A nanobody against a Streptosporangiaceae site-specific integrase

The surface this nanobody covers on its target, a site-specific integrase from Streptosporangiaceae, is built from helices and their adjoining loops. It mixes aliphatic and aromatic side chains with a cluster of charged ones. The sequence used may represent just one domain of the enzyme.

Target sequence: MRGVRSPEVTAKIARHLQRFATWLADGLGHDRLSAVTPREVAAWRDHLAAAGNRGRDRRAAPMAAATVNNHLAHVSALFTWITAHAPDGLLRHGDPTKRVTLLPLAAP

Starting nanobody: DVQLVESGGGLVQPGGSLRLSCAASESISSLLMIAWYRQGPGEQRELVAVIYFLGFTNYADSVKGRFTISRDNAKNMVYLLMSNLRPEDTAVYYCNRRYRNPWGQGTQVTVSS

Modelled complex:
Amino acid sequence: MRGVRSPEVTAKIARHLQRFATWLADGLGHDRLSAVTPREVAAWRDHLAAAGNRGRDRRAAPMAAATVNNHLAHVSALFTWITAHAPDGLLRHGDPTKRVTLLPLAAP
Amino acid sequence: DVQLVESGGGLVQPGGSLRLSCAASESISSLLMIAWYRQGPGEQRELVAVIYFLGFTNYADSVKGRFTISRDNAKNMVYLLMSNLRPEDTAVYYCNRRYRNPWGQGTQVTVSS
């Protein structure tokens, strides 16, 4: 069984995964998790870093690296779950998060 | 590519219930999302309910608490259980994977006023 399920943690996980799924569908035209590639997960990371900006001002503060990495952690947890519970061969590219580098955490 | 076919529409009285079915031509287990949409006469197609890969769901405010989307991966089916139907729920209902062409023929739901 997956870890502890508080309502707040479960809701955050759901929001992060729904945002990922929506971006895959609308942004990349994907309709299956089985076809997601490491390059596409890296693109999600970079999209979050860029799209977290307020408005279109490039000087606005970007989404914090820790927040982006938390989104990636939830995507990684999803693919870990799929690997553990789905039939062999479902993921065309294996777990696409294993080769994706997290953002370095900024020092002050 | 997966084909989705809607069925189960019909004529019902206000306050009645109806279950729509969406049959998939192949496995739905890895699909990111499947959703029900509806289009009333002279209106734009609107999202009604969506179910995501892990079973998370979202609903339009107008149907929240009355409609339930579900799926059965073993049967490659997605369902929309509609309860406490109102005349304004009258529409052609479609299932799709997120506004993807082509759309199916849909299934007509008519709630008599």

Residues are numbered sequentially along each chain, with no antibody numbering scheme. The structures, and the effect of every sequence change, are inferred by computation rather than measured. Each candidate carries replacements chosen by a script and is compared with the parent, the best design up to that point.

In the starting model, CDR1 lies along the target loop containing Asp31, Arg32 and Leu33. CDR2 reaches across the helix bearing target Ala14, Leu17, Gln18 and Ala21 and onto target Leu78, Trp81 and Ile82. From CDR3, Arg97 and Arg98 form salt bridges with target Asp31 and Asp26, respectively.

1. With p.Leu32Phe in place, the binder is predicted to underperform the parent by a wide margin. Leu32 of CDR1 nestles among target Ala21, Leu24, His30, Asp31, Arg32 and Leu33, and its backbone hydrogen-bonds to that of Asp31. With phenylalanine, the model cannot place the nanobody reliably. A rigid ring may be hard to accommodate in this pose, so close to the target's main chain. Leucine stays.

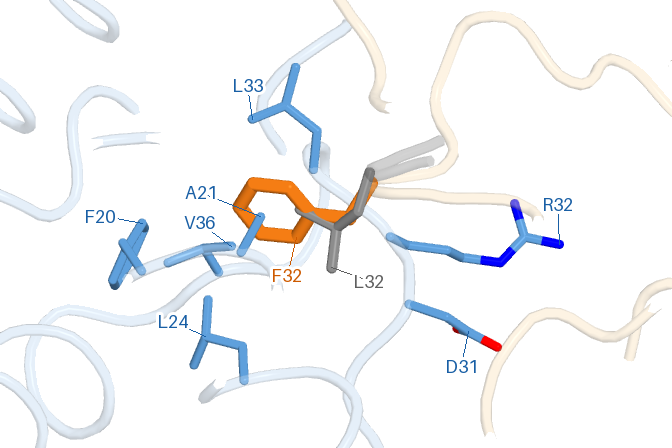
p.Leu32Phe beside target Ala21, Leu24, Asp31, Arg32 and Leu33, with the old side chain in gray, the new one in orange and target residues in blue. Here and below, any dashes link polar atoms that lie close in one sampled model; the text counts only contacts that most of the models share.

2. If p.Tyr99His goes ahead, the parent is predicted to be matched as a binder. Neither tyrosine nor histidine at this CDR3 position makes a persistent contact with the target, so exchanging one polar ring for another has little to act on. The parent is retained.

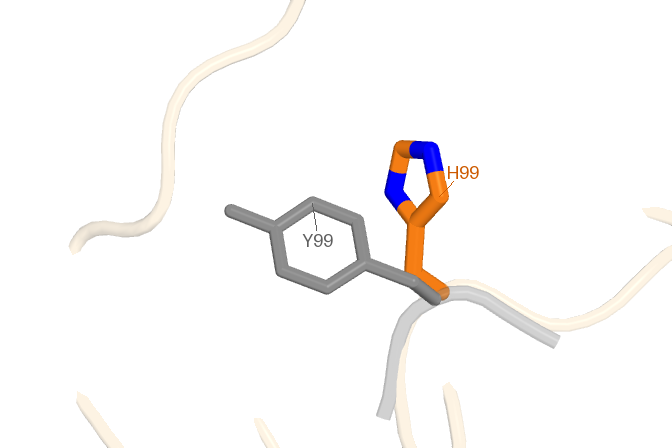
p.Tyr99His, with no target residue near enough to be drawn.

3. For p.Ser29Tyr + p.Tyr52Phe + p.Phe53Leu, the predicted interaction with the target benefits. Ser29 of CDR1 has no lasting contact, whereas tyrosine lies against target Trp81, His85, Ala86, Pro87 and Leu90 and hydrogen-bonds to the His85 backbone. In CDR2, residue 52 trades target Ala21 for Ala14 while keeping Gln18, and residue 53 trades target Leu33 for Trp81 while keeping Leu78 and Ile82.

The whole nanobody shifts. Its Ser27 and Ser30 give up hydrogen bonds to target Arg32, Ser30 gains bonds to the backbone of target Leu33 and Ser34, and its Leu32 reaches target Leu17. Its Asp1 also moves away from the like charge of target Asp31. The new tyrosine patch is an attractive explanation, but the replacements arrive together and none can be credited alone. This candidate becomes the parent.

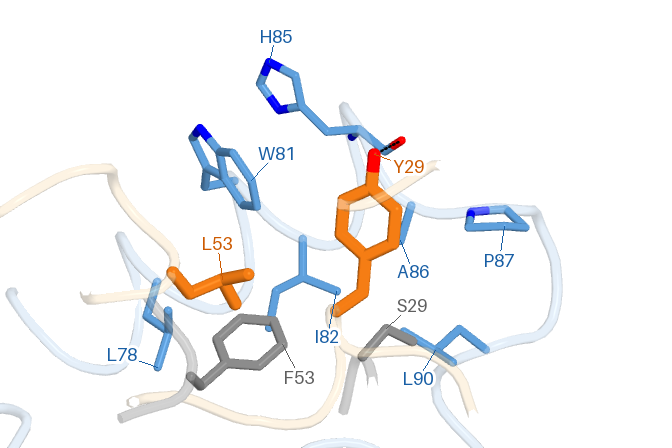
p.Ser29Tyr and p.Phe53Leu among target Leu78, Trp81, Ile82, His85, Ala86, Pro87 and Leu90.

4. After p.Phe56Asn, the binder likely binds much more loosely, according to the prediction. Phe56 of CDR2 covers target Thr10, Ile13 and Ala14, and with the small amide in its place no dependable docking emerges. This parent may rely on that nonpolar cover to hold its position. Phenylalanine is kept.

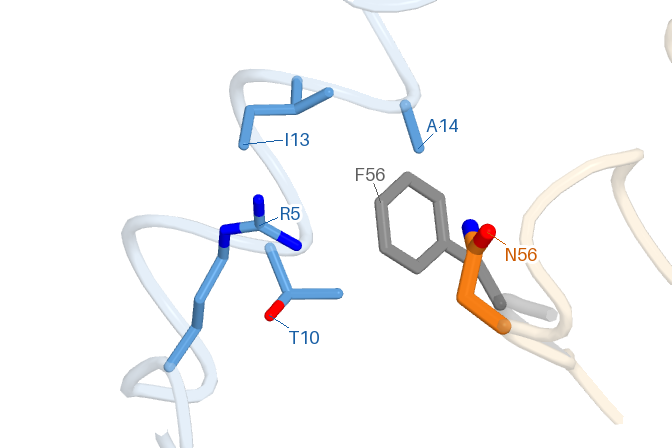
p.Phe56Asn, with the variant laid onto the parent's pose, near target Thr10, Ile13 and Ala14.

5. Given p.Leu32Tyr, the variant is expected to surpass the parent in binding the target. In the shifted pose, the binder's Leu32 touches target Leu17 and Leu78. Tyrosine keeps both and extends to target Ala21 and Leu33, plausibly filling the nonpolar space between the helices more completely. Elsewhere, binder Val2 settles against target Arg32, while Tyr29 loses target Leu90 and Phe52 loses target Ala14.

Why should this ring be welcome when phenylalanine in candidate 1 is not? The residue now has different neighbours, which may leave more room, although the hydroxyl could also matter. Tyr32 is carried forward.

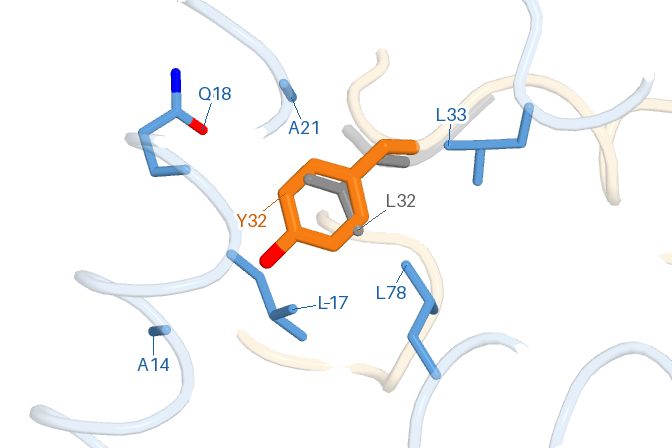
p.Leu32Tyr among target Leu17, Ala21, Leu33 and Leu78.

6. With p.Tyr32Phe + p.Phe52Val + p.Arg97Glu in place, the binder appears, in the model, to fall far behind the parent. No trustworthy pose is found. Residue 32 loses its hydroxyl, residue 52 loses the ring that rests on target Gln18, and residue 97 turns from a salt-bridge partner of target Asp31 into a like charge. Repulsion is a reasonable suspect, but the effects cannot be separated, and all are discarded.

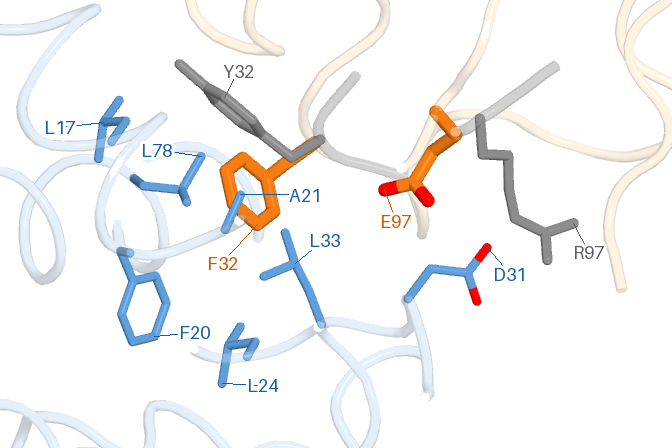
p.Tyr32Phe and p.Arg97Glu with target Leu17, Ala21, Asp31, Leu33 and Leu78.

7. If p.Phe56Asn goes ahead on the present parent, the prediction is that the parent will be outperformed as a binder. Phe56 by now touches only target Thr10 and Ala14. Asparagine lies instead against target Val9, which the binder's Leu54 also picks up.

This is the same replacement that fares so badly in candidate 4, and the two parents differ only at residue 32. Perhaps Tyr32 secures the centre well enough that the ring at 56 becomes dispensable, letting CDR2 settle toward Val9. Asn56 joins the parent.

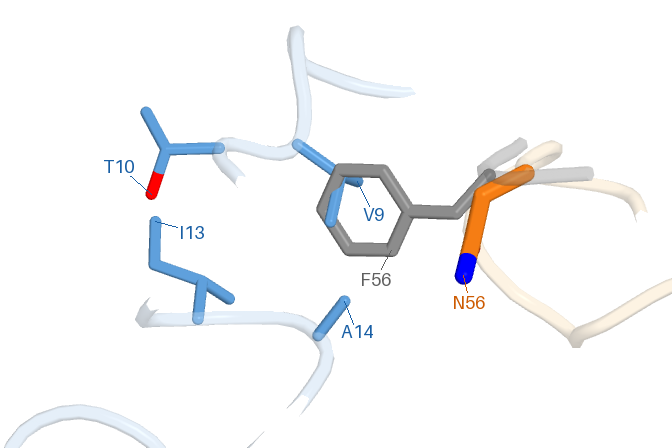
p.Phe56Asn beside target Val9, Thr10, Ile13 and Ala14.

8. The modelled interaction between the target and the p.Leu53Arg variant suffers severely. Leu53 of CDR2 sits on target Trp81 and Ile82, and with arginine the complex has no well-defined arrangement. This patch accommodates phenylalanine and leucine in earlier designs, so the likely difficulty is pressing a long, charged side chain into a greasy site. Leucine remains.

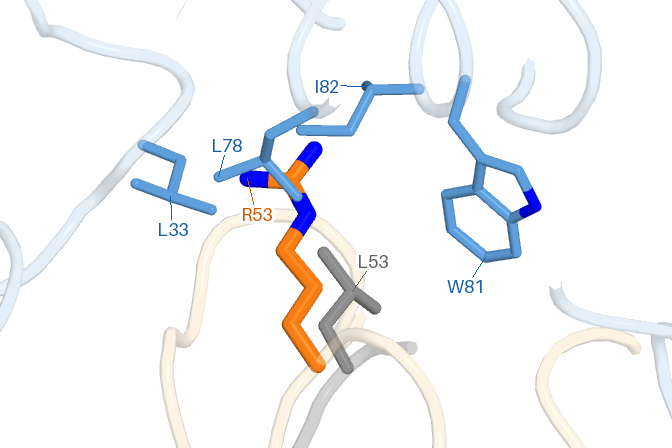
p.Leu53Arg, with the variant laid onto the parent's pose, near target Leu33, Leu78, Trp81 and Ile82.

9. After p.Tyr29His, predicted binding is much looser. The binder's Tyr29 spans target Trp81, His85, Ala86 and Pro87 and hydrogen-bonds to the His85 backbone. The histidine variant cannot be docked with confidence. Although also aromatic and able to hydrogen-bond, histidine is shorter and more polar, and probably cannot supply the same reach and surface. Tyrosine is kept.

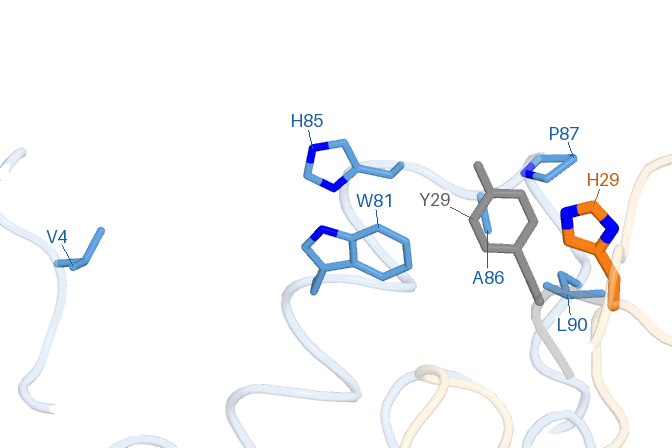
p.Tyr29His beside target Trp81, His85, Ala86, Pro87 and Leu90.

10. Given p.Tyr29Ile + p.Phe52Leu + p.Arg97Gln, the variant is expected to fall far short of the parent in binding. Its placement is uncertain. Isoleucine cannot reproduce the side-chain hydrogen bond available to Tyr29, leucine removes the ring facing target Gln18, and glutamine has no charge to offer target Asp31. Any of these could contribute, and the parent stands.

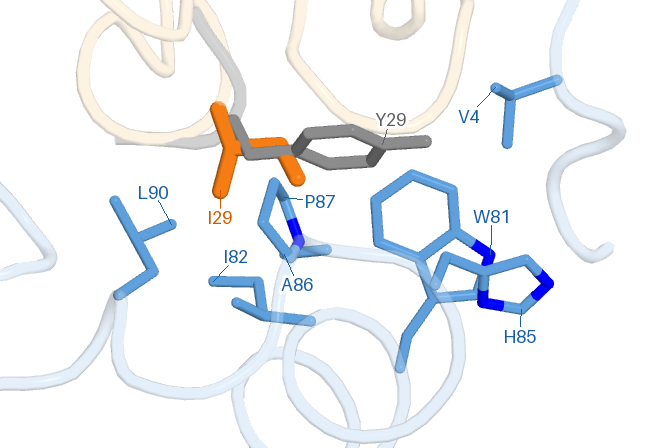
p.Tyr29Ile, with the variant laid onto the parent's pose, near target Trp81, His85, Ala86 and Pro87.

11. With p.Tyr99Arg in place, the binder appears to match the parent in predicted binding. The binder's Tyr99 has come to rest on target Ala25, a contact arginine does not maintain, while neighbouring Arg100 gains a salt bridge to target Asp26. These changes may offset each other, or both may be minor. The replacement is not adopted.

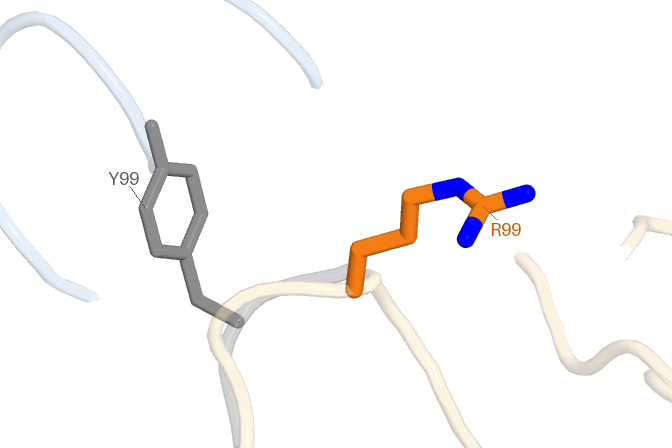
p.Tyr99Arg, with the parent laid onto the new pose and no target residue close enough to show.

12. If p.Asn56Ile goes ahead, the parent is expected to be by far the better binder. Isoleucine touches target Val9 just as asparagine does, so the contacts do not explain the loss. A hydrophobic residue might seem the natural partner for valine, yet in this background asparagine is preferred to both isoleucine and phenylalanine. Asn56 stays.

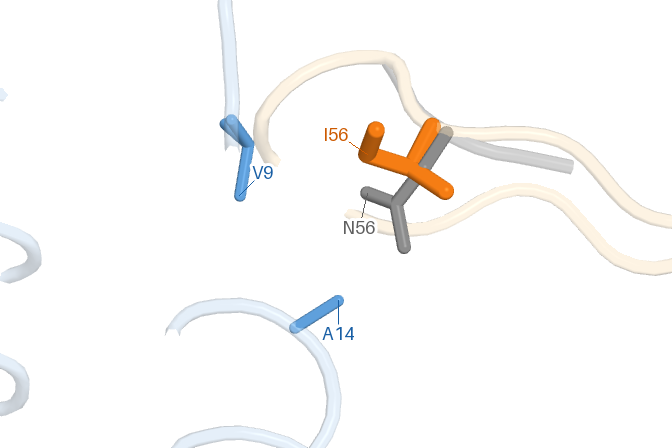
p.Asn56Ile next to target Val9 and Ala14.

13. For p.Tyr29Leu + p.Met33Lys + p.Arg97Asn, the computed interaction with the target suffers heavily. The model settles on no convincing complex. Leucine gives up the ring and hydroxyl at the target's Trp81–Pro87 patch, lysine puts a charge where Met33 only grazes target Gln18 and Ala21, and asparagine forfeits the salt bridge to target Asp31. The result is consistent with a need for Tyr29 or Arg97 without isolating either. Nothing is carried forward.

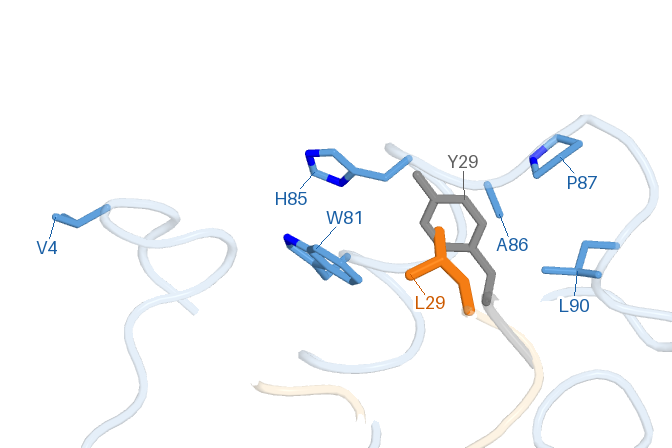
p.Tyr29Leu beside target Trp81, His85, Ala86, Pro87 and Leu90.

14. After p.Arg98Leu, the binder is predicted to bind about as before. Arg98 of CDR3 lies on target Ala25 and pairs with target Asp26. Leucine does neither, though the binder's Arg100 now leans on target Asp31. The salt bridge is apparently dispensable, perhaps because an ion pair at the rim competes with water and yields little net gain. The parent keeps Arg98.

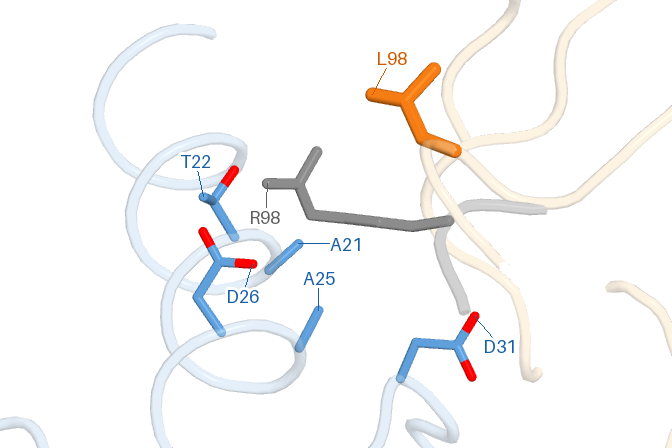
p.Arg98Leu near target Ala21, Thr22, Ala25, Asp26 and Asp31.

15. Given p.Tyr99His, the variant is expected to equal the parent in binding the target. Unlike in candidate 2, the binder's tyrosine now has a contact to lose, with target Ala25, and histidine does lose it. Together with candidate 11, this suggests that the contact contributes little. The parent is unchanged.

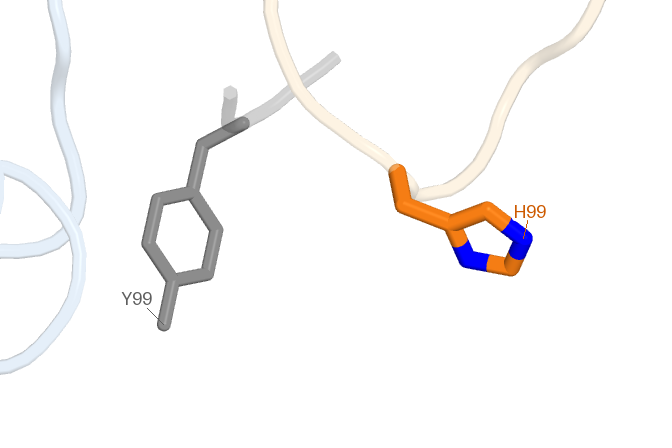
p.Tyr99His, with the parent laid onto the new pose and no target residue within drawing range.

16. With p.Ser30Phe in place, the binder is modelled as greatly underperforming the parent. Ser30 of CDR1 makes a main-chain hydrogen bond with target Leu33, with further bonds to the backbone of Leu33 and Ser34 and to Ser34 itself. Phenylalanine leaves the nanobody without a credible pose. It removes the hydroxyl, and its bulk probably prevents the two backbones from approaching closely. Serine is retained.

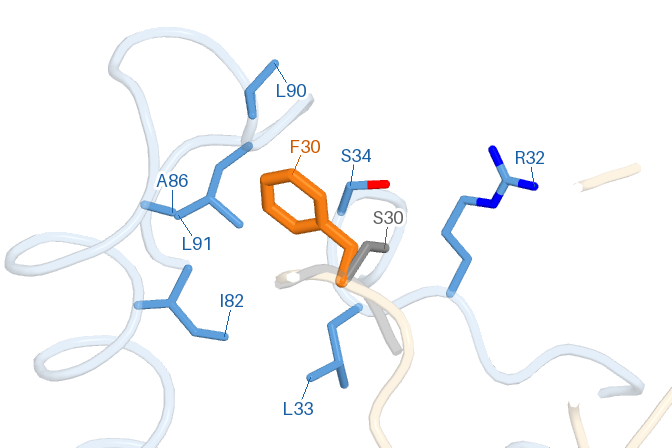
p.Ser30Phe beside target Arg32, Leu33, Ser34, Ile82 and Leu90.

17. If p.Glu26Asp + p.Tyr32Arg + p.Arg98Lys goes ahead, the parent is predicted to remain much the better binder. The variant's position on the target is unresolved. Aspartate and lysine preserve charge but shorten the side chains that pair with target Arg32 and Asp26, respectively. Arginine at 32 brings a charge to the nonpolar site formed by target Leu17, Ala21 and Leu78. That seems the likeliest problem, especially as position 98 tolerates leucine, but it is not tested alone. The parent stands.

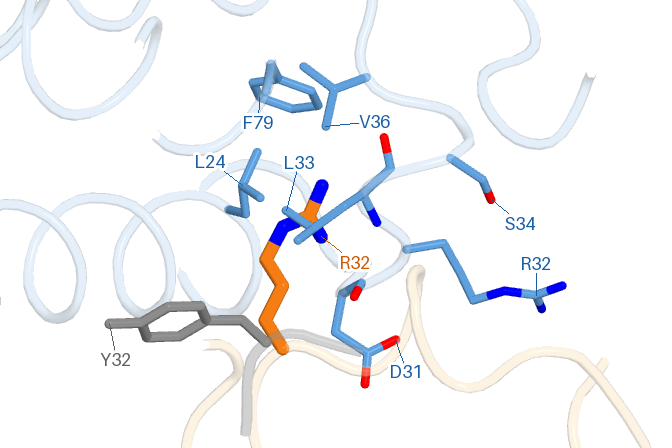
p.Tyr32Arg, with the variant laid onto the parent's pose, near target Leu24, Asp31, Arg32 and Leu33.

18. The predicted interaction between the target and the p.Phe52His variant is essentially unaffected. Phe52 of CDR2 rests on target Gln18, whereas histidine only brushes it. Close packing against this polar side chain therefore seems to matter little. Phenylalanine stays.

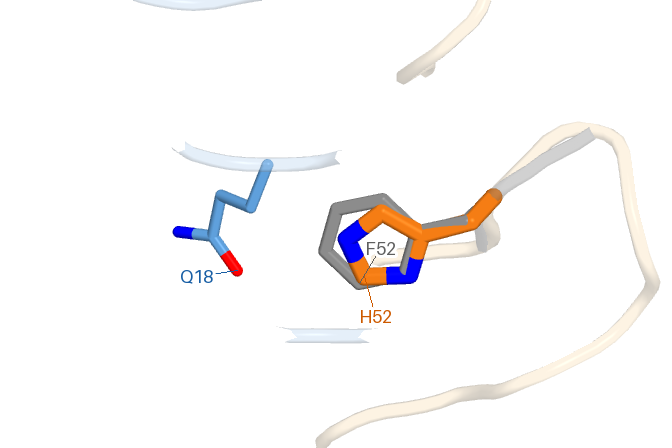
p.Phe52His next to target Gln18.

The best design overall is candidate 7, which carries p.Ser29Tyr + p.Leu32Tyr + p.Tyr52Phe + p.Phe53Leu + p.Phe56Asn relative to the start. It is predicted to bind far better than the starting nanobody, and its interface is modelled with confidence.

Final nanobody: DVQLVESGGGLVQPGGSLRLSCAASESIYSLYMIAWYRQGPGEQRELVAVIFLLGNTNYADSVKGRFTISRDNAKNMVYLLMSNLRPEDTAVYYCNRRYRNPWGQGTQVTVSS

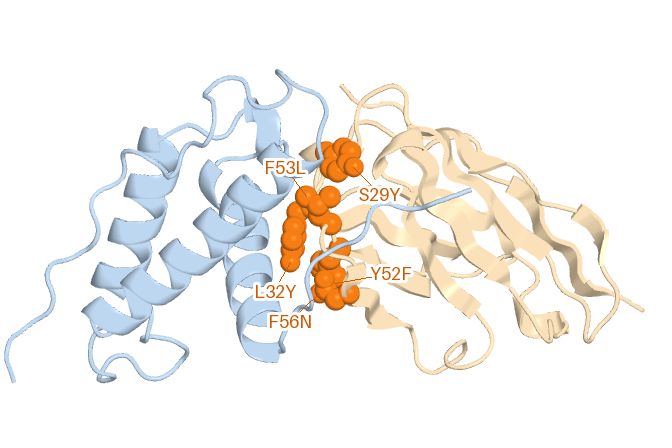
The final complex, with the target in pale blue, the binder in pale orange and the side chains that differ from the start as orange spheres.

For this target, the predictions favor an interface carried by CDR1 and CDR2. In CDR1, they favor tyrosine at 29 to cover target Trp81 through Pro87 and bond to the His85 backbone, a small hydrogen-bonding serine at 30 against target Leu33 and Ser34, and tyrosine at 32 among target Leu17, Ala21 and Leu78. In CDR2, they favor a nonpolar residue such as leucine at 53 on target Trp81 and Ile82, and asparagine at 56 beside target Val9, though only once Tyr32 is present. The binder's Leu54, never varied, adds packing on target Pro7, Val9, Leu78 and Trp81.

Around the edge, binder Asp1 and Glu26 pair with target Arg32, and binder Arg97 with target Asp31. These charges are sensible to keep, although none is tested alone. Binder positions 52, 98 and 99 tolerate the single replacements tried. The predictions argue against shrinking Tyr29, adding bulk at 30, and putting isoleucine at 56 or a charge at 53, and probably at 32. They also favor judging each replacement in its current background, since the same change can go either way after a single alteration elsewhere in the binder.